# An antibody Fv against an iron-only hydrenase system regulator

The starting design is an antibody Fv that lies across a helix and the neighbouring strands of its target, an iron-only hydrogenase system regulator from Bacteroidota (possibly one domain of it). All structures and outcomes here are computed rather than measured, and real binding may differ.

Target sequence: MKETRIIGLLIRDRIKEAGKLQLTLSKHAHLIKSRLGFHELSENTCSRMGFVILHLSGKPEEWQAFETEISEIGGVEMQKMSFEL

Starting design: VH: DVQLQESGPSLVKPSQTLSLTCSVTGDSISGFLVSWIRKFPGNRLEYMGYVNLSGSARYNPSLKSRISITRDTSKNQYYLDLNSVTTEDTATYYCANFQLDYWGQGTLVTVSA VL: DIVLTQSPATLSVTPGNSVSLSCRASQSVGSMLHWYQQKSHESPRLLIKFVDKLFSGIPSRFSGSGSGTDFTLSINSVETEDFGMYFCQQDLGIPPTFGGGTKLEIK

Structure prediction before any mutation:
């Protein structure tokens, strides 16, 4: 039974955290099948929060290693989903 | 390999702050994240939270108003403070790595008048 | 929180026989299900990660199976050092949660 992994990231201050997050994503680029980034569109406030959705390839051990590195980044909250195919 | 050891008082009075230390020793501890877990009488385990090397912490929502997890980089020590304790906080407290592969011995803390 | 329900609460066995311990999750945890052993006055010891991956130094008589919401820890030919508590743990949902445990005791 094949498992697929989706990770949601909430970045509290995407301007502040962009560098560290991008380095981590680049380091693990081989695991990332798809990514979608977005932020709330509001002209009246400059929202610095961002959201990233990642669809991962690979195995649970690799996901755990990647997720551990994400946990090192301050201001990033993570939610995890798995689906059986 | 890495070793973890909890220390602190075994008895705390209600309404006080429970304070524990986790000392980490061993090979390379670079990138090491420490988690705290407690085991209540009756064998219920509760994940409490973790702190990373940069000092950022994440807490179980059930505890977030009362809990603080911190670290001292120069001593390889990690600290748990739990404020305003009651007898329901009586438990064996463990520290572990983030992945929960390796656990300390645990220390029993009794909260009693 | 994701609730893990372990059954039976207590399992009595004669050494040499084989046993299976059940862990059921309130929602799917994928393969993010791990098993621990805890003997009296000791800390938890990781046995199996990711459902079926034997942790370093754990005897091959331990094995795991299952997926999604239903998981089993099997001990083939129980030895006297195997008696104690067994816990399952999930780390898909936040916070991580543990099952209530199964006590394995001598019959």
């Amino acid at each position: 039974m094949k498992e697929t992994r989706i990770i949601g990231l909430l970045i509290r201050d995407r301007i502040k955290e962009a560098g560290k997050l991008q380095l981590t994503l680049s380091k693990h680029a081989h695991l990332i099948k798809s990514r979608l980034g977005f932020h709330e569109l509001s002209e009246n406030t400059c929202s610095r929060m961002g959201f990233v959705i990642l669809h991962l390839s690979g195995k649970p051990e690799e996901w755990q290693a990647f997720e551990t590195e994400i946990s090192e980044i301050g201001g990033v909250e993570m939610q995890k989903m798995s689906f059986e195919l | 390999d890495v070793q973890l050891q909890e220390s602190g008082p075994s008895l705390v009075k209600p309404s006080q702050t429970l304070s524990l230390t986790c000392s980490v020793t061993g090979d390379s501890i670079s990138g090491f994240l420490v988690s705290w877990i407690r085991k209540f009488p009756g064998n219920r385990l509760e994940y409490m939270g973790y702190v990373n090397l940069s000092g950022s912490a994440r807490y179980n929502p059930s505890l977030k108003s009362r809990i603080s997890i911190t670290r001292d980089t120069s001593k390889n020590q990690y600290y748990l403070d739990l404020n305003s304790v009651t007898t329901e906080d009586t438990a064996t407290y463990y520290c572990a790595n983030f992945q929960l592969d390796y656990w300390g011995q645990g220390t029993l803390v009794t909260v009693s008048a | 929180d994701i609730v893990l329900t372990q059954s039976p609460a207590t399992l009595s066995v004669t050494p040499g026989n084989s046993v299976s311990l059940s862990c059921r999750a309130s929602q799917s945890v994928g393969s993010m299900l791990h098993w621990y052993q805890q003997k009296s006055h000791e800390s938890p010891r990781l046995l199996i990660k990711f459902v079926d991956k034997l942790f370093s130094g754990i005897p091959s008589r331990f094995s795991g199976s299952g997926s999604g919401t239903d998981f089993t820890l099997s001990i083939n030919s129980v030895e006297t050092e195997d008696f104690g508590m067994y816990f399952c743990q999930q780390d898909l949902g936040i916070p991580p949660t543990f099952g209530g445990g199964t006590k394995l005791e001598i019959k």

Binder residues carry H: for the heavy chain or L: for the light chain, and target residues have no prefix. Numbering runs sequentially along each chain.

On the heavy side, H:Leu33, H:Tyr50, H:Asn52 and H:Phe98 gather around Ser71, near the end of the helix. H:Gln99 reaches Gln64 and Thr68, and H:Arg58 hydrogen-bonds to the backbone of Val76. On the light side, L:Lys49 and L:Phe50 meet the start of the helix, L:Ser31 and L:Met32 face Glu3 and Arg5, and L:Asp91 and L:Leu92 follow the strand from Lys80 to Ser82.

## The light-chain framework and CDR-L3

How does L:K49N change affinity for the target?

Prediction: It probably lowers it sharply. Although a framework residue, L:Lys49 hydrogen-bonds to Gln64. With asparagine the binder cannot be placed reliably, perhaps because the shorter side chain cannot reach its partner. The starting design remains the current lead.

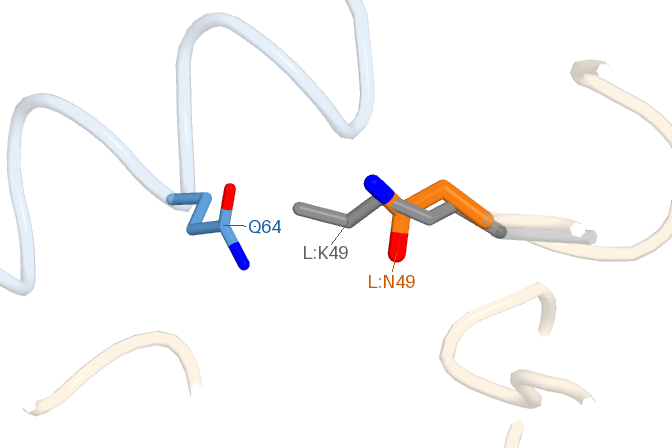
L:K49N beside Gln64, with the old side chain gray, the new one orange and target residues blue. Each close-up shows one of several predicted models, with close polar atoms joined by dashes; the description keeps to bonds found in a majority of the models.

If L:D91F were made, would binding suffer?

Prediction: Yes, severely, and aspartate stays. L:Asp91 bonds to Lys80 through its backbone. Phenylalanine has the same backbone, yet no convincing complex forms, which suggests that the ring is too bulky here.

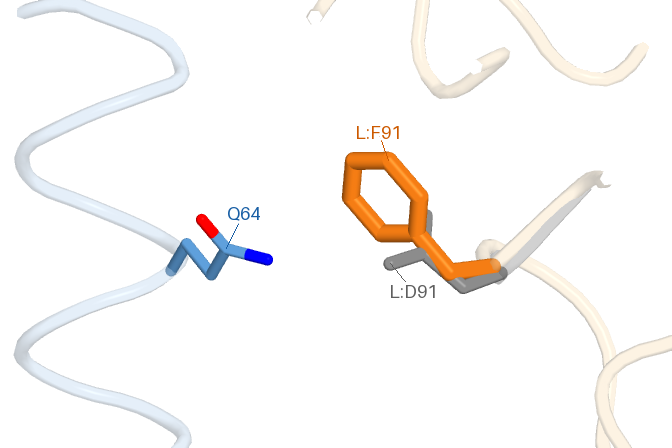
L:D91F, shown with target Gln64.

## The heavy-chain loops along the helix

Is the H:N52Y variant better, worse or the same as the current lead?

Prediction: Far worse, so it is dropped. H:Asn52 hydrogen-bonds to the backbones of Ser71 and Glu72 and rests against Glu72. The variant's placement is uncertain, but a small amide plausibly suits the exposed backbone at a helix end better than a large ring does.

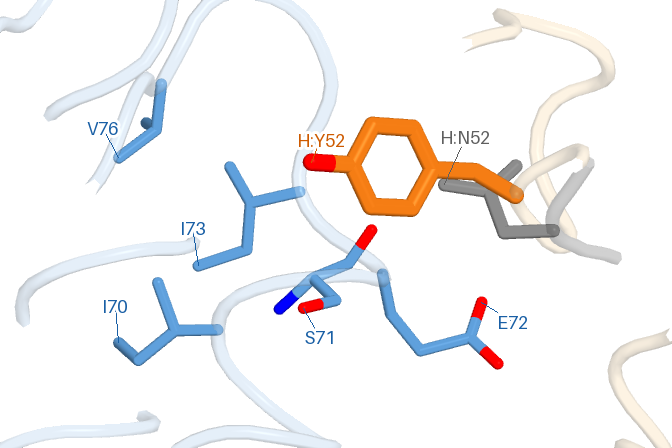
H:N52Y laid onto the earlier design's pose, with target Ser71, Glu72 and their neighbours.

What does H:S56T do to affinity?

Prediction: It probably leaves it unchanged. Serine only grazes Gly74, while threonine, with its extra methyl group, settles against it. The closer contact brings no clear benefit, and serine stays.

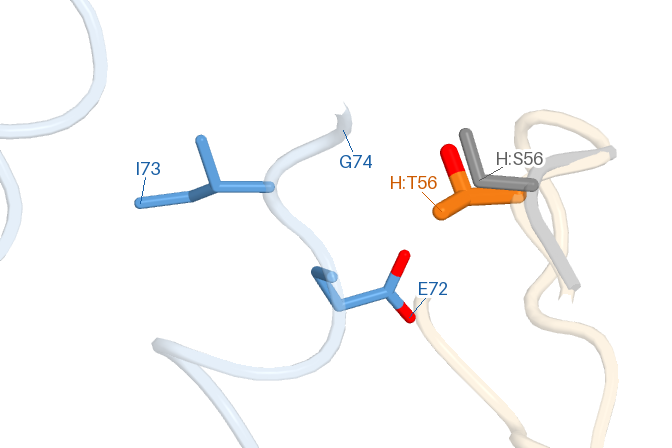
H:S56T near target Glu72, Ile73 and Gly74.

Would binding suffer with H:Q99N?

Prediction: No, it would improve, and the variant becomes the current lead. Both amides lie against Gln64 and hydrogen-bond to Thr68, so the contacts do not explain the gain. Possibly the shorter asparagine gives up less flexibility to do the same job.

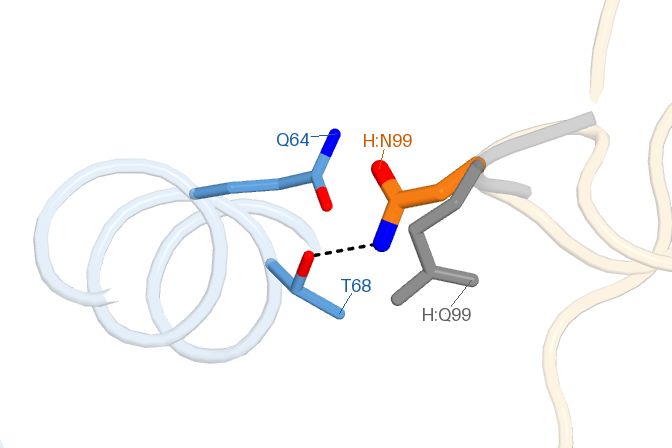
H:Q99N with target Gln64 and Thr68.

## The light-chain loops

Does L:F50T bind better than the current lead, worse or the same?

Prediction: Much worse, and phenylalanine is retained. Its ring covers Pro60, Glu61 and Gln64 at the start of the helix. Threonine yields no dependable arrangement, probably because it is too small to replace that broad surface.

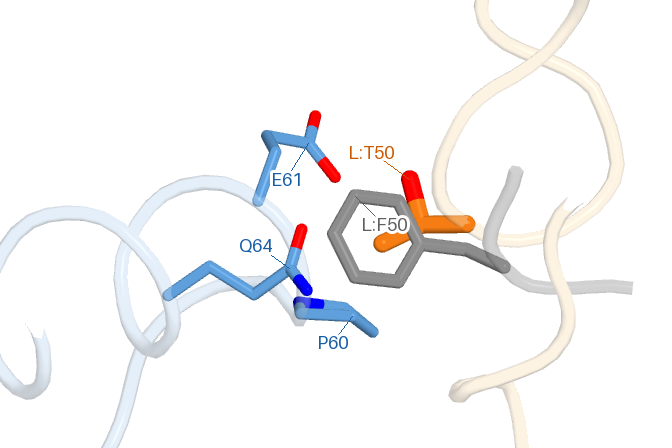
L:F50T with target Pro60, Glu61 and Gln64.

How does L:G93S affect affinity?

Prediction: Probably very little. Neither residue keeps a steady contact with the target. Next door, L:Leu92 loses its contact with Ser82 at no evident cost. The substitution is not carried forward.

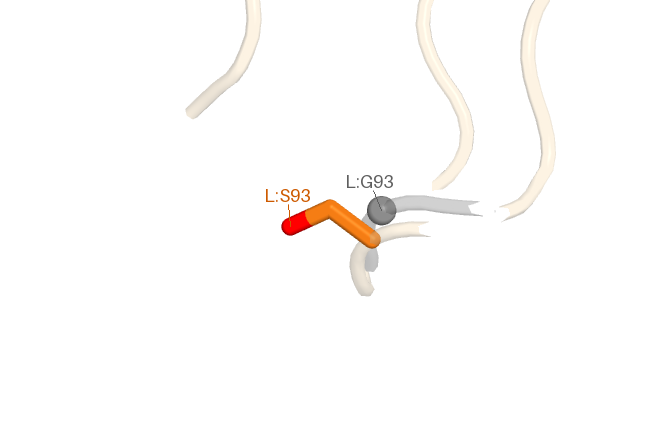
L:G93S, with no target residue near enough to draw.

If L:M32I were made, would binding weaken?

Prediction: Yes, greatly, so the lead is unchanged. Methionine nestles against Arg5, Pro60 and Trp63, whereas the isoleucine variant cannot be positioned with confidence. Both are hydrophobic, so shape is the likely problem: isoleucine branches right beside the backbone.

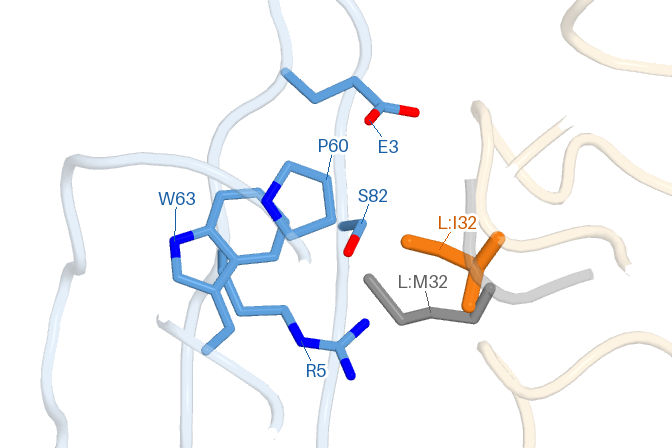
L:M32I among target Glu3, Arg5, Pro60, Trp63 and Ser82.

## CDR-H2 and the neighbouring loops

Is H:Y50S better, worse or the same for binding?

Prediction: Worse than the current lead, which keeps its tyrosine. The ring leans on Ser71, while serine makes no lasting contact and is presumably too short to span the gap.

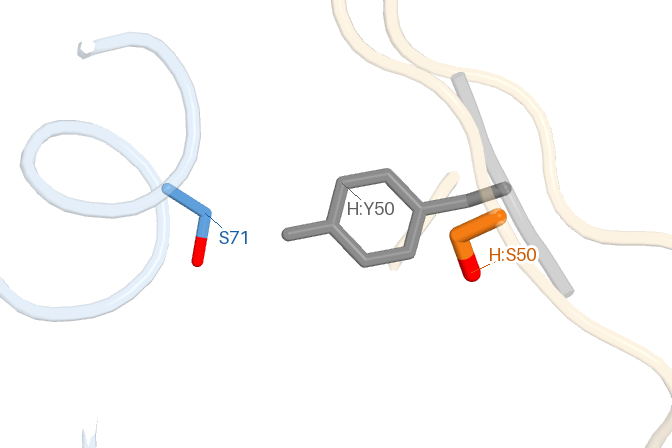
H:Y50S with target Ser71.

How does H:S56H change affinity?

Prediction: It probably stays level, and serine is kept. Histidine, like threonine, turns a glancing touch on Gly74 into fuller contact. Together these rounds suggest that covering this target loop adds little.

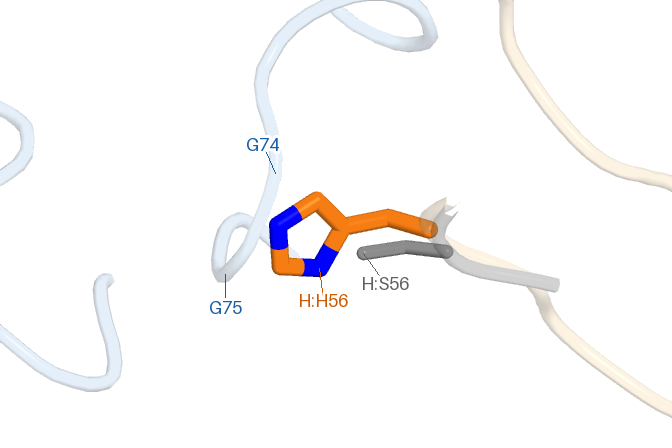
H:S56H beside target Gly74 and Gly75.

Would L:L92F cost any binding?

Prediction: Yes, binding would suffer, so leucine stays. Both side chains lie along Lys80, Met81 and Ser82, but across the interface H:Asn52 loses its hydrogen bond to the Ser71 backbone. The larger ring may shift how the whole Fv sits.

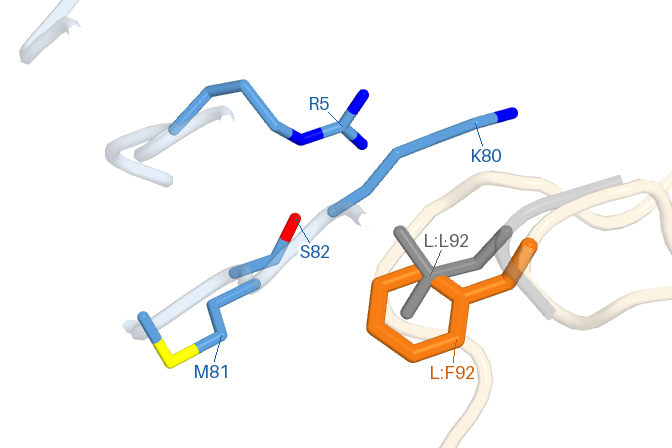
L:L92F with target Arg5, Lys80, Met81 and Ser82.

How does H:S54A compare with the current lead: better, worse or the same?

Prediction: About the same, and it is not adopted. Serine brushes Gly74, and alanine brushes Glu72. The hydroxyl group appears to contribute little at this edge.

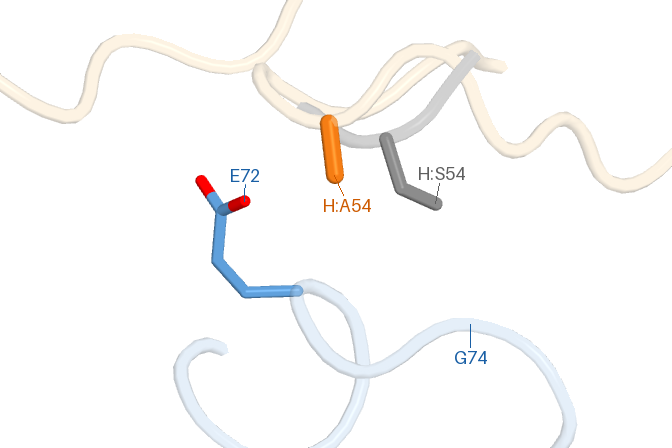
H:S54A near target Glu72 and Gly74.

What happens to affinity with H:G31Q?

Prediction: Probably little, so glycine remains. It makes only a marginal contact with Glu72, and glutamine, despite its length and capacity for hydrogen bonds, finds no steady partner.

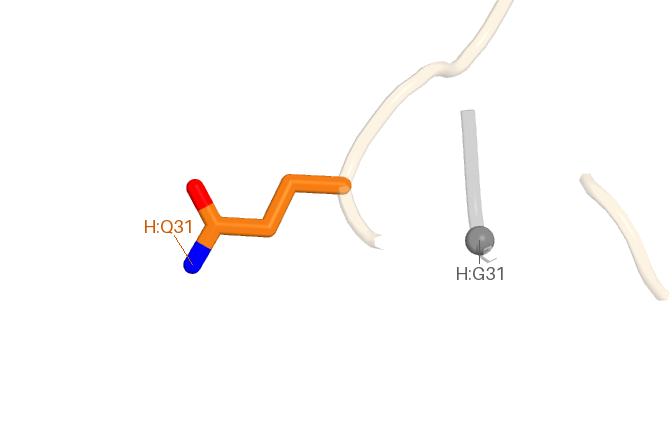
H:G31Q, with the old binder laid onto the new pose and no target residue close enough to draw.

If H:L53G were made, would binding suffer?

Prediction: No, it would actually improve, and this substitution joins H:Q99N in the current lead. Leucine rests against Glu72, whereas glycine hydrogen-bonds to it through the binder's backbone. H:Leu33 also regains a contact with Ser71 seen in the starting design. Glycine's flexibility may let the loop sit more snugly at the helix end.

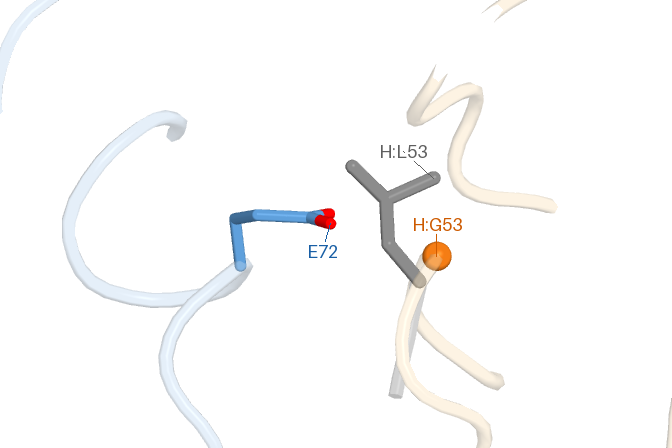
H:L53G with target Glu72.

## The light chain across helix and strands

Is the L:M32D variant better, worse or the same as the current lead?

Prediction: Better, and it takes over as the lead. Methionine's packing against Arg5, Pro60 and Trp63 gives way to a salt bridge with Arg5. Aspartate also sits near the negatively charged Glu3, but the attraction apparently outweighs that repulsion.

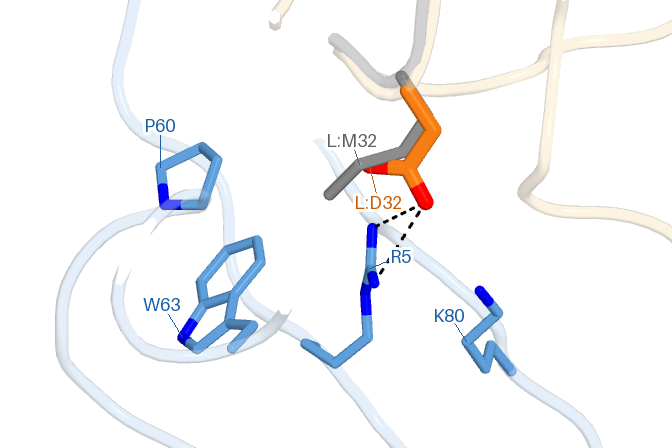
L:M32D among target Arg5, Pro60, Trp63 and Lys80.

How does L:K53I change affinity?

Prediction: It probably leaves it unchanged, and lysine stays. Isoleucine presses against Glu61, which lysine only skims. A hydrophobic side chain may have little to gain beside a charged one.

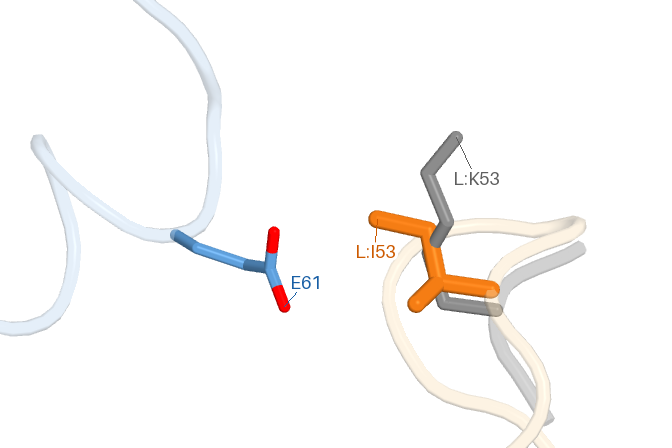
L:K53I beside target Glu61.

Would binding suffer with L:D91S?

Prediction: No, it would hold steady, though the lead keeps aspartate. Serine preserves the backbone hydrogen bond to Lys80. Set beside the phenylalanine round, this suggests that small size matters more here than charge.

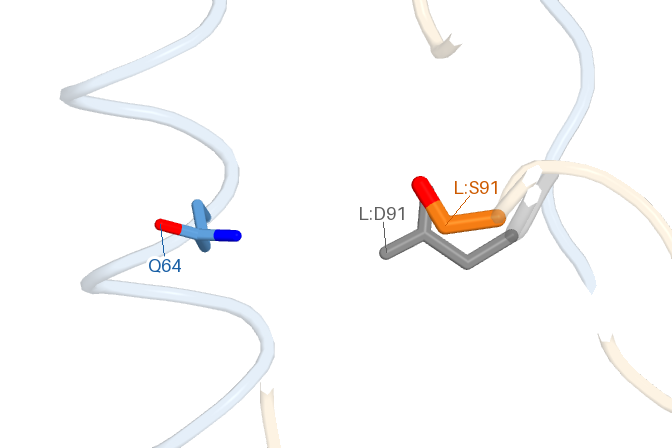
L:D91S, shown with target Gln64.

Is L:D32Y better than the current lead, worse or the same?

Prediction: Far worse, so aspartate stays. Tyrosine hydrogen-bonds to Arg5 and lies against Arg5 and Trp63, but the salt bridge is gone. These contacts seem a poor exchange for the charge pair, and the ring may also crowd the site.

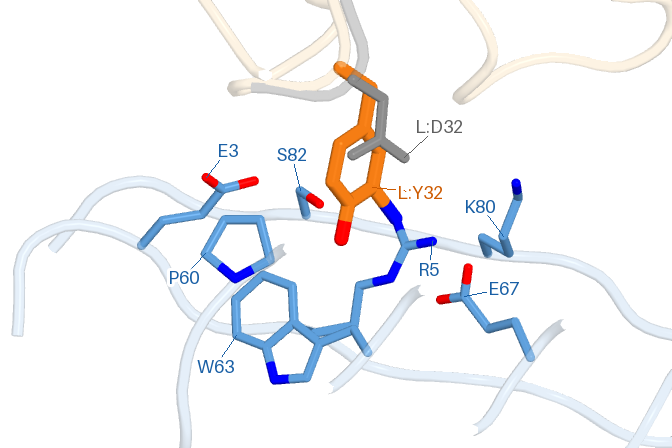
L:D32Y with target Glu3, Arg5, Trp63 and surrounding residues.

## The interface as a whole

The best design overall carries H:L53G/H:Q99N/L:M32D. It is predicted to bind far better than the starting design, with moderate confidence in the modelled interface.

Final design: VH: DVQLQESGPSLVKPSQTLSLTCSVTGDSISGFLVSWIRKFPGNRLEYMGYVNGSGSARYNPSLKSRISITRDTSKNQYYLDLNSVTTEDTATYYCANFNLDYWGQGTLVTVSA VL: DIVLTQSPATLSVTPGNSVSLSCRASQSVGSDLHWYQQKSHESPRLLIKFVDKLFSGIPSRFSGSGSGTDFTLSINSVETEDFGMYFCQQDLGIPPTFGGGTKLEIK

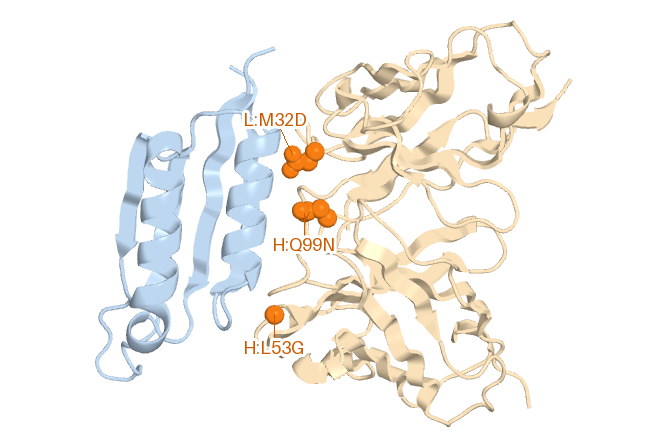
The final complex, with the target pale blue, the binder pale orange and side chains that differ from the start as orange spheres.

Most starting contacts persist, including the hydrogen bonds from H:Arg58 to Val76 and from L:Ser31 to Glu3. L:Leu92 now rests only on Lys80, and the framework residue L:Ser67 hydrogen-bonds to Glu84.

Along the helix, the predictions favor aromatic rings at L:Phe50 and H:Tyr50, short amides at H:Asn52 and H:Asn99, and the long reach of L:Lys49 to Gln64. They also favor H:Gly53, whose backbone meets Glu72. H:Leu33 and H:Phe98 supply further packing, though neither is varied. Along the strands, they favor a compact acid at L:Asp32 to pair with Arg5, a small side chain at L:91, and leucine over phenylalanine at L:92.

Extra contact with Gly74 or Glu61 is expected to add little. The changes to avoid, as modelled, are shortening L:Lys49, trading either of the rings at H:50 and L:50 for a small polar residue, putting isoleucine at L:32, and introducing aromatic bulk at H:52, L:32, L:91 or L:92.